Tuning a minibinder against a LAGLIDADG homing endonuclease domain

The target is a protein from the Parcubacteria group that contains a LAGLIDADG homing endonuclease domain. The site is a set of beta strands and adjoining loops, mixing hydrophobic, aromatic and positively charged side chains.

Target sequence: MKHSSIIMNDVTSPLSEDFIAGLVAGEGSFMWIKQNGTEIPVFQLKMHANERPLFEMIKSKIGLKEKIHEYNHQGRNYVLLLVRKRLVIEQIIIPFFDNRLFGLKKEQFVVWKTHFFELKPYFRYKK

Starting minibinder, 65 residues: DPDELYDLDDLLDRLFVLADIIMAEQGRNDDPIVIDAESVRRNEAYIRERLGDRNADRIIAFFEQ

Predicted structure:
């Protein structure tokens, strides 16, 4: 009987939280937009557009509603997920990544989180 | 005619996409993206080309306030 130990099945469904944290450690960013002396927090994930289904799975797993943007640059298509709403960052992004990031990305996240709580609220859009 | 007015939040997301493209074209992928009044004015023509004049006016007003 032939056995191949090379490939396992194993597609995990649902997507694991540790997988998301690892992906963000490699592909994600915690950043700022400056506006009139204040700063708007941004969580970003950017990958090749073929990863749109993965982005939809991530959004579903952690409860994000933000649009996935698709754009072309130099013949490659990319997908971009941006989170800039203060409530979403405070209630979803920060709690999810606390204690799940390591190395340089943890350092980026911790500085970003600390600064986030030092800032005043800012206008995001009118309703 | 730009009848496609975006709400401000969606417009800022689209501006971030443009900023990301600009940084990549300049070989500045490792630099933090900073969007402020100066960078918006510097790239105004590109923003108008990609998003239309009405949306560009709203972006400029947002960063100039």
């Amino acid at each position: 009987m032939k056995h191949s130990s090379i490939i396992m099945n194993d597609v995990t469904s649902p997507l694991s939280e540790d997988f998301i944290a690892g992906l963000v450690a490699g592909e994600g960013s915690f950043m700022w937009i400056k506006q009139n002396g204040t700063e708007i927090p941004v969580f970003q994930l950017k990958m090749h557009a073929n990863e749109r289904p993965l982005f939809e799975m991530i959004k579903s797993k952690i409860g994000l509603k933000e649009k996935i943007h698709e754009y072309n640059h130099q013949g490659r298509n990319y997908v971009l997920l941006l989170v800039r709403k203060r409530l979403v960052i405070e209630q979803i992004i920060i709690p999810f990544f606390d204690n799940r990031l390591f190395g340089l990305k943890k350092e980026q996240f911790v500085v970003w989180k600390t600064h986030f709580f030092e800032l005043k609220p800012y206008f995001r859009y009118k309703k | 005619d730009p009848d496609e007015l975006y709400d401000l939040d969606d417009l800022l997301d689209r501006l971030f996409v443009l900023a990301d493209i600009i940084m990549a074209e300049q070989g500045r992928n490792d630099d933090p993206i900073v969007i402020d009044a100066e960078s918006v004015r510097r790239n105004e023509a590109y923003i108008r080309e990609r998003l239309g004049d009405r949306n560009a006016d709203r972006i400029i007003a947002f960063f100039e306030q």

The binder lays its first helix across the strands, with further contacts from a loop and its C-terminal end. Every structure and outcome here is computed, not measured. Target residues are always labelled as such, and all others are the binder's. Each round mutates the working design, meaning the best so far, and only improvements carry forward.

Q: On helix 1, V17 rests on target H69 and Y71, and A24 grazes target H73. What does V17F+A24V do?

A: It is predicted to be deleterious and is dropped. No reliable pose emerges. Both side chains grow, so crowding is possible, but neither can be singled out.

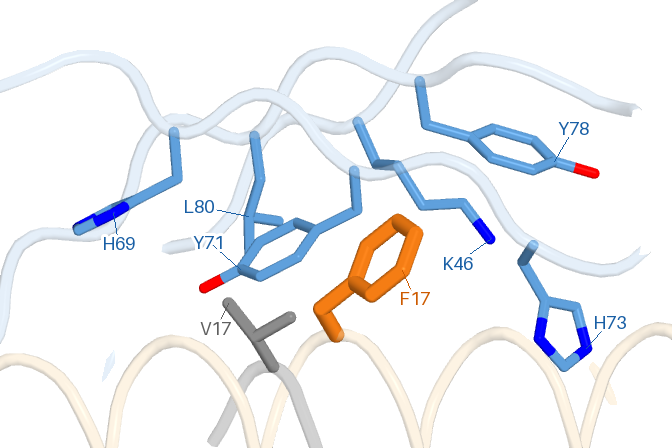
V17F near target H69, Y71 and L80, with the old side chain gray, the new one orange and target residues blue. Dashes in these pictures mark polar contacts in a single prediction; the text follows the consensus of the predictions, so the two can differ.

Q: D9 and D13 on helix 1 form salt bridges with target R84, and D13 hydrogen-bonds to target H69. How does D9S+D13E fare?

A: The modelled interaction gets weaker, and the binder's placement becomes uncertain. Removing one carboxylate and extending the other may spoil the pairing with the arginine.

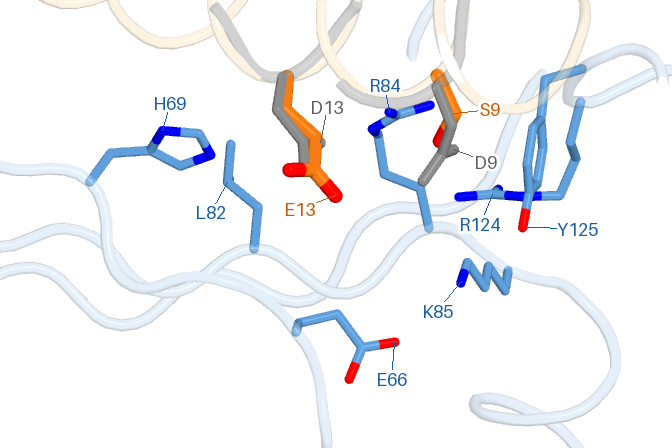
D9S+D13E laid onto the earlier pose, near target H69, L82, R84 and K85.

Q: What about V17I alone, where valine meets target H69 and Y71?

A: It is predicted to be neutral, so the starting design stays. Isoleucine keeps those contacts and also reaches target L80, with no evident payoff.

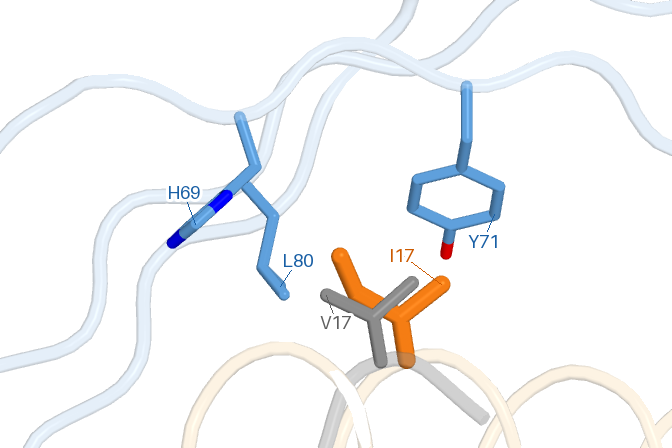
V17I with target H69, Y71 and L80.

Q: L12 on helix 1 lies against target R84. What happens with L12Y?

A: It is computed to be favorable and becomes the working design. Tyrosine only brushes target R84, but the pose shifts. Binder loop residue I33 now meets target I33 and forms a backbone hydrogen bond with target K34, while the D9 salt bridge moves to target K85. The benefit probably comes from this repositioning.

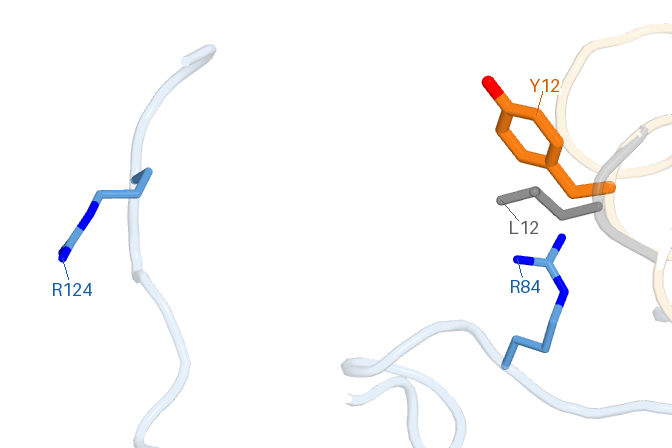
L12Y beside target R84 and R124.

Q: On helix 1, R14 skims target H69 and E25 leans on target H73. What does R14N+E25R bring?

A: The variant is expected to be a weaker binder and has no dependable pose. Reversing the charge at position 25 may be costly near a basic surface, though R14N could also contribute.

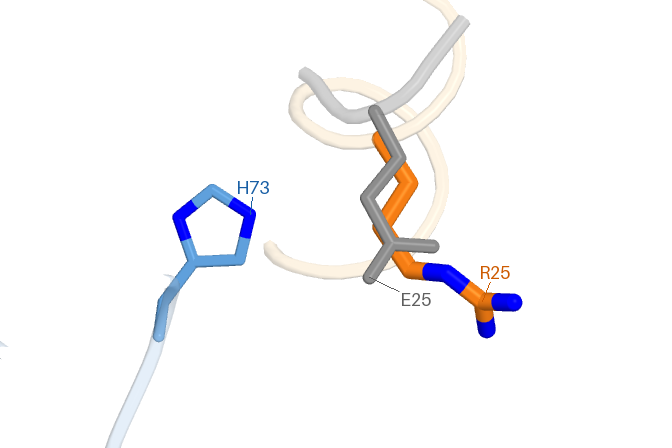
E25R beside target H73.

Q: D9 now pairs with target K85, and D10 with target K67. How does D9P+D10T turn out?

A: It is predicted to be strongly deleterious, leaving the pose unresolved. Neither replacement can form a salt bridge, and proline may also disturb the helix.

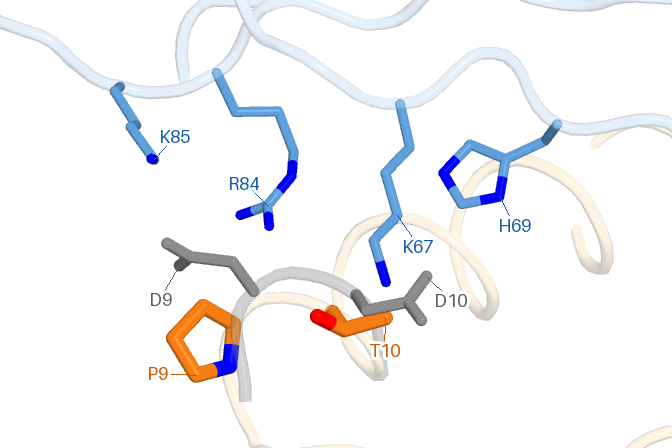
D9P+D10T laid onto the earlier pose, near target K67, H69, R84 and K85.

Q: D13 contacts target H69, L82 and R84, while loop residue I35 bonds backbone to backbone with target K34 and N36. What follows from D13S+I35S?

A: The modelled interaction gets much weaker, with no trustworthy pose. Serine lacks aspartate's charge and isoleucine's bulk, so both the helix and the loop may lose their hold.

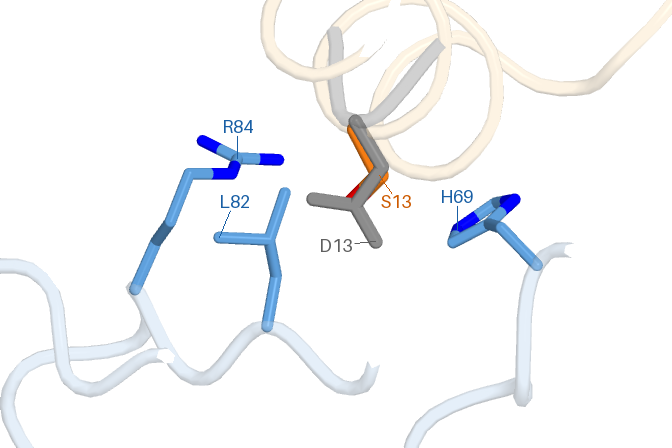
D13S laid onto the earlier pose, near target H69, L82 and R84.

Q: D10 pairs with target K67, and V17 still sits on target H69 and Y71. What about D10E+V17L?

A: It is computed to be highly unfavorable, and the binder cannot be placed reliably. Charge and hydrophobicity are preserved, which suggests that side-chain length or branching matters at one or both positions.

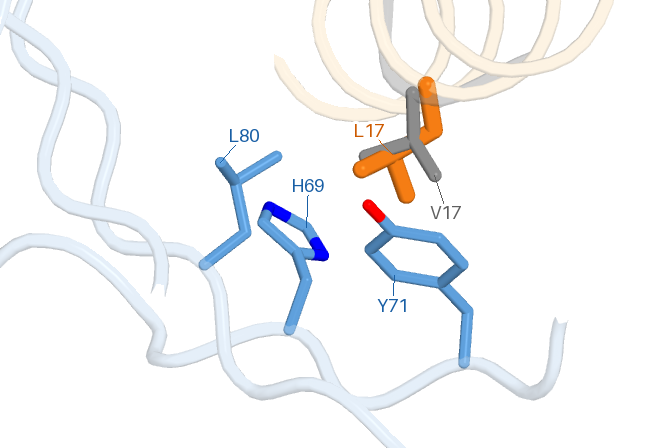
V17L with target H69, Y71 and L80.

Q: D13 bridges to target R84 and bonds to target H69, which R14 lightly touches. What does D13Q+R14L do?

A: It is predicted to be neutral and is not kept. The binder adopts a different pose, with Q13 on target Y71 and L14 lacking a steady partner. That new arrangement may offset the lost aspartate contacts.

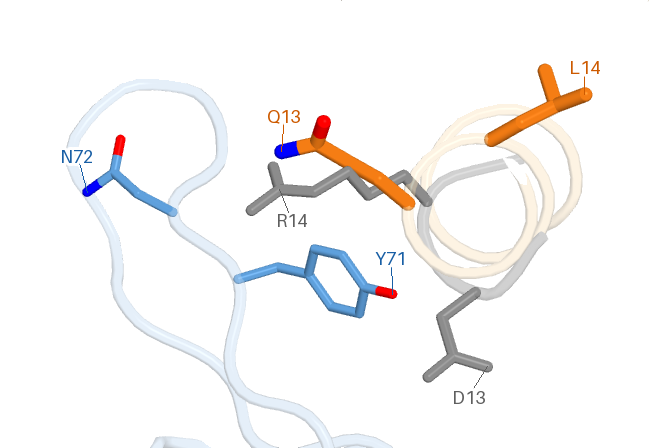
D13Q+R14L near target Y71 and N72, with the old binder laid onto the new pose.

Q: V17 touches target H69 and Y71, while R50 on helix 2 has no lasting target contact. How does V17I+R50D fare?

A: It is predicted to be beneficial, and both mutations carry forward. I17 nestles against target H69, L80 and L82, and D50 meets target Y71. E25 gains a salt bridge to target R76, and the D9 bridge returns to target R84. Fuller packing and less positive charge may both help. V17I was neutral in an earlier background, so the credit cannot be assigned.

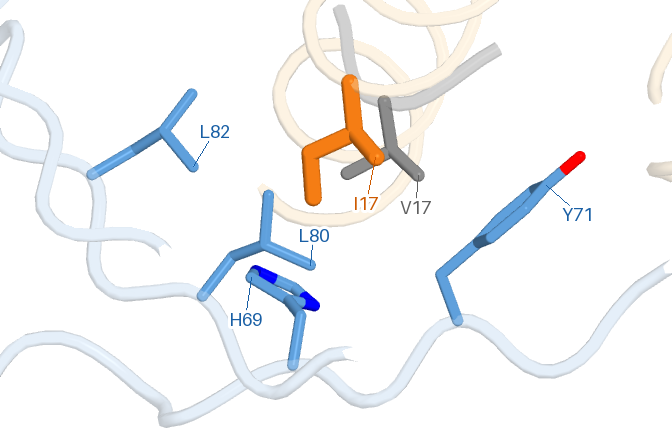
V17I with target H69, Y71, L80 and L82.

Q: I21 on helix 1 lies against target Y71 and Y78, and binder I33 contacts target I33 and K34. What happens with I21A+I33E?

A: The variant is expected to be a much weaker binder. A21 touches target Y71 and H73, and E33 keeps the loop's contacts, so the contacts alone hardly explain so large a drop. Lost hydrophobic bulk and a charge beside target I33 are plausible causes.

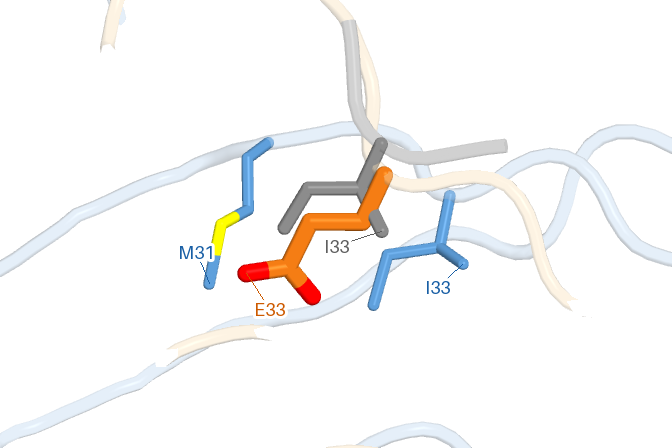
Binder mutation I33E beside target M31 and I33.

Q: In the binder's loops, D7 has no steady target partner and D36 grazes target N36. What does D7E+D36Y bring?

A: It is computed to be strongly unfavorable, with no reliable pose. The sparse contacts of the old residues do not explain this.

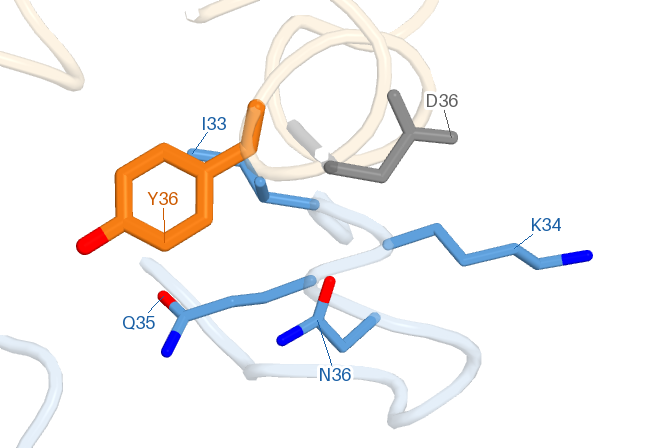
D36Y laid onto the earlier pose, near target I33, K34, Q35 and N36.

Q: On helix 1, D20 forms a salt bridge with target K46, as E25 does with target R76. How does D20Q+E25D turn out?

A: The modelled interaction gets stronger, and this becomes the working design. Q20 trades the salt bridge for a hydrogen bond to target Q44, while the shorter D25 still pairs with target R76. D13 gains contact with target L82, and F16 with target M31, suggesting that the pair seats the helix better.

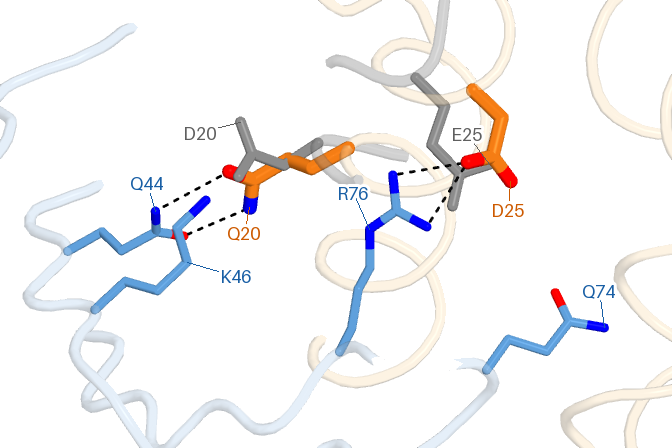
D20Q+E25D with target Q44, K46, Q74 and R76.

Q: I17 now touches target H69, Y71, L80 and L82. What does the reversal I17V do?

A: It is predicted to be deleterious, so isoleucine stays. Valine loses target H69 and L82. This single mutation indicates that the extra methyl group matters in the current background, probably by filling space against the strands.

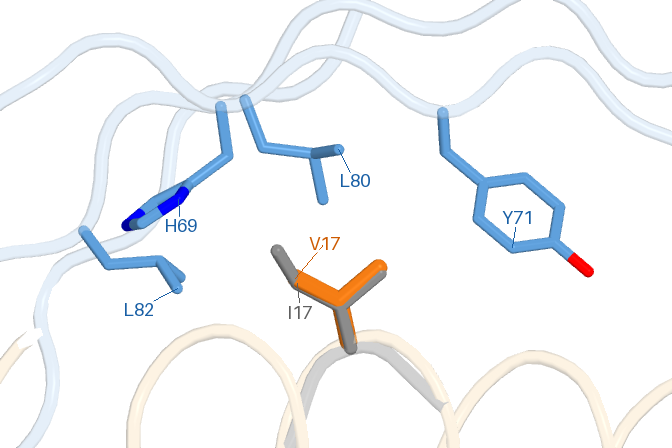
I17V with target H69, Y71, L80 and L82.

Q: Y12 brushes target R84, and F16, a helical turn along, covers target M31, I33, V42 and L82. What about Y12I+F16I?

A: The variant is expected to be a stronger binder and is kept. I12 settles against target R84, I16 touches target I33 and L82, and binder I33 reaches target M31. The smaller side chains may let helix and loop fit more snugly, even though D9 and D10 lose their salt bridges to target K85 and K67.

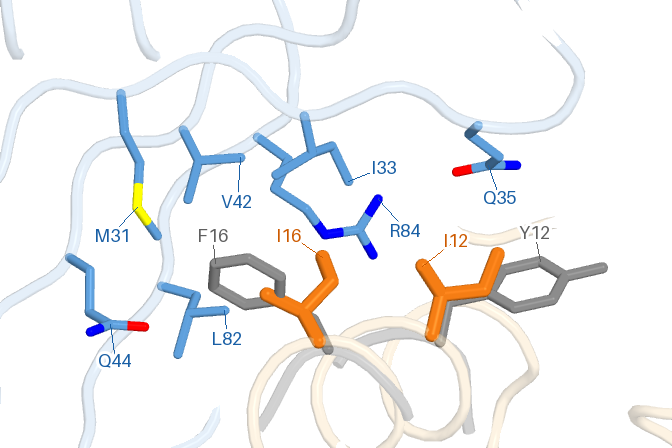
Y12I+F16I near target M31, I33, V42, L82 and R84.

Q: I21 rests on target Y71 and R76, and E49 on helix 2 skims target H73. What follows from I21F+E49R?

A: It is predicted to be neutral and is set aside. F21 meets target Y71, H73 and Y78, R49 has no steady partner, and D25 swaps its salt bridge for a hydrogen bond to target H73. The gains and losses may cancel.

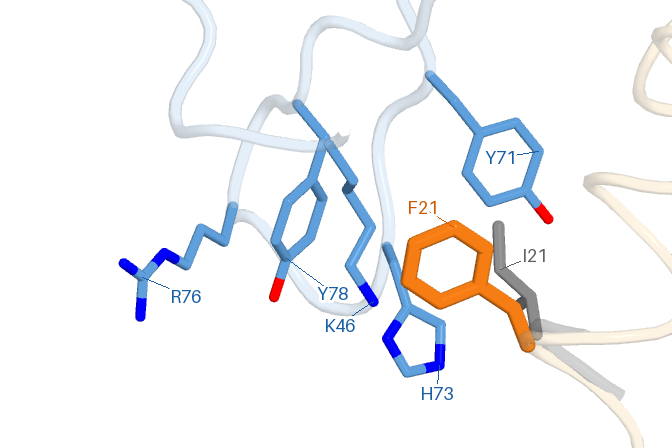
I21F near target Y71, H73, R76 and Y78.

Q: R14 now lies on target H69 and bonds to the backbone of target E70, while A37 on helix 2 grazes target N36. How does R14E+A37P fare?

A: The modelled interaction is about the same, so the working design stands. E14 touches and hydrogen-bonds to target H69, perhaps replacing the lost bond, and P37 stays at the fringe.

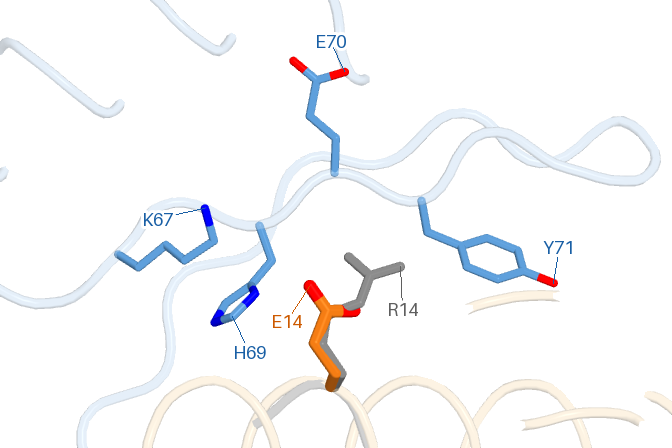
R14E with target K67, H69, E70 and Y71.

Q: Loop residue P32 has no lasting target contact, and D36 just reaches target N36. What does P32Q+D36N do?

A: It is computed to be neutral and is not adopted. Q32 bonds to the backbone of target W32 and touches target K34, while binder N36 remains marginal. The new hydrogen bond may only repay the cost of displacing water.

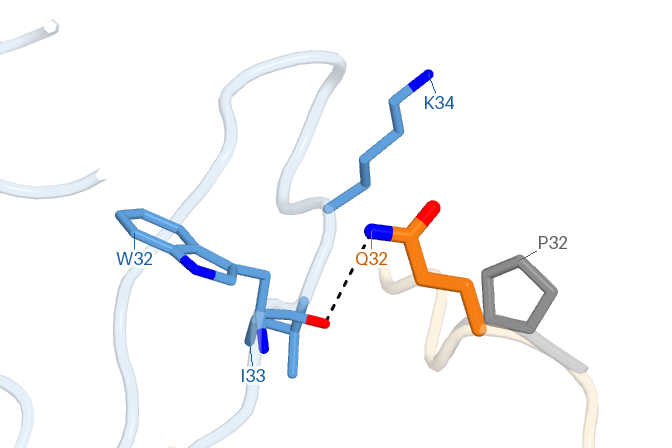
P32Q with target W32, I33 and K34.

The best design overall comes from the Y12I+F16I round. Relative to the start it carries L12I+F16I+V17I+D20Q+E25D+R50D, and it is expected to be a much stronger binder, with a confidently modelled interface.

Final sequence: DPDELYDLDDLIDRLIILAQIIMADQGRNDDPIVIDAESVRRNEAYIREDLGDRNADRIIAFFEQ

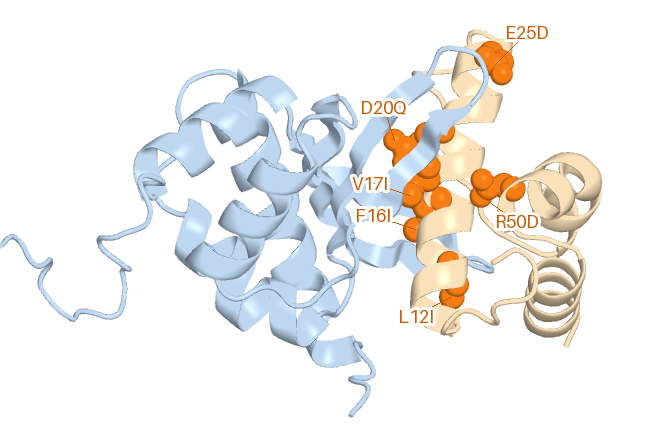
The whole final complex, with the target pale blue, the binder pale orange and side chains that differ from the start as orange spheres.

For this target, the predictions favor a helix with a compact hydrophobic face: I12 against target R84, I16 on target I33 and L82, and I17 on target H69, L80 and L82. Position 21 takes a large hydrophobic residue, isoleucine or phenylalanine, against target Y71. Around that face they favor aspartates at 9 and 13 for target R84, an acid at 25 for target R76, and glutamine at 20 for target Q44. Binder I33 and I35 add backbone hydrogen bonds to target K34, and F63 rests on target Q35 and N36.

The predictions argue against stripping the acids from positions 9 and 10, or placing serine at 13 or 35, phenylalanine or leucine at 17, alanine at 21, arginine at 25, glutamate at 33 or tyrosine at 36. Each of those warnings comes from paired mutations, so individual blame is uncertain. Positions 14 and 32 appear more tolerant, and new contacts there bring no predicted gain.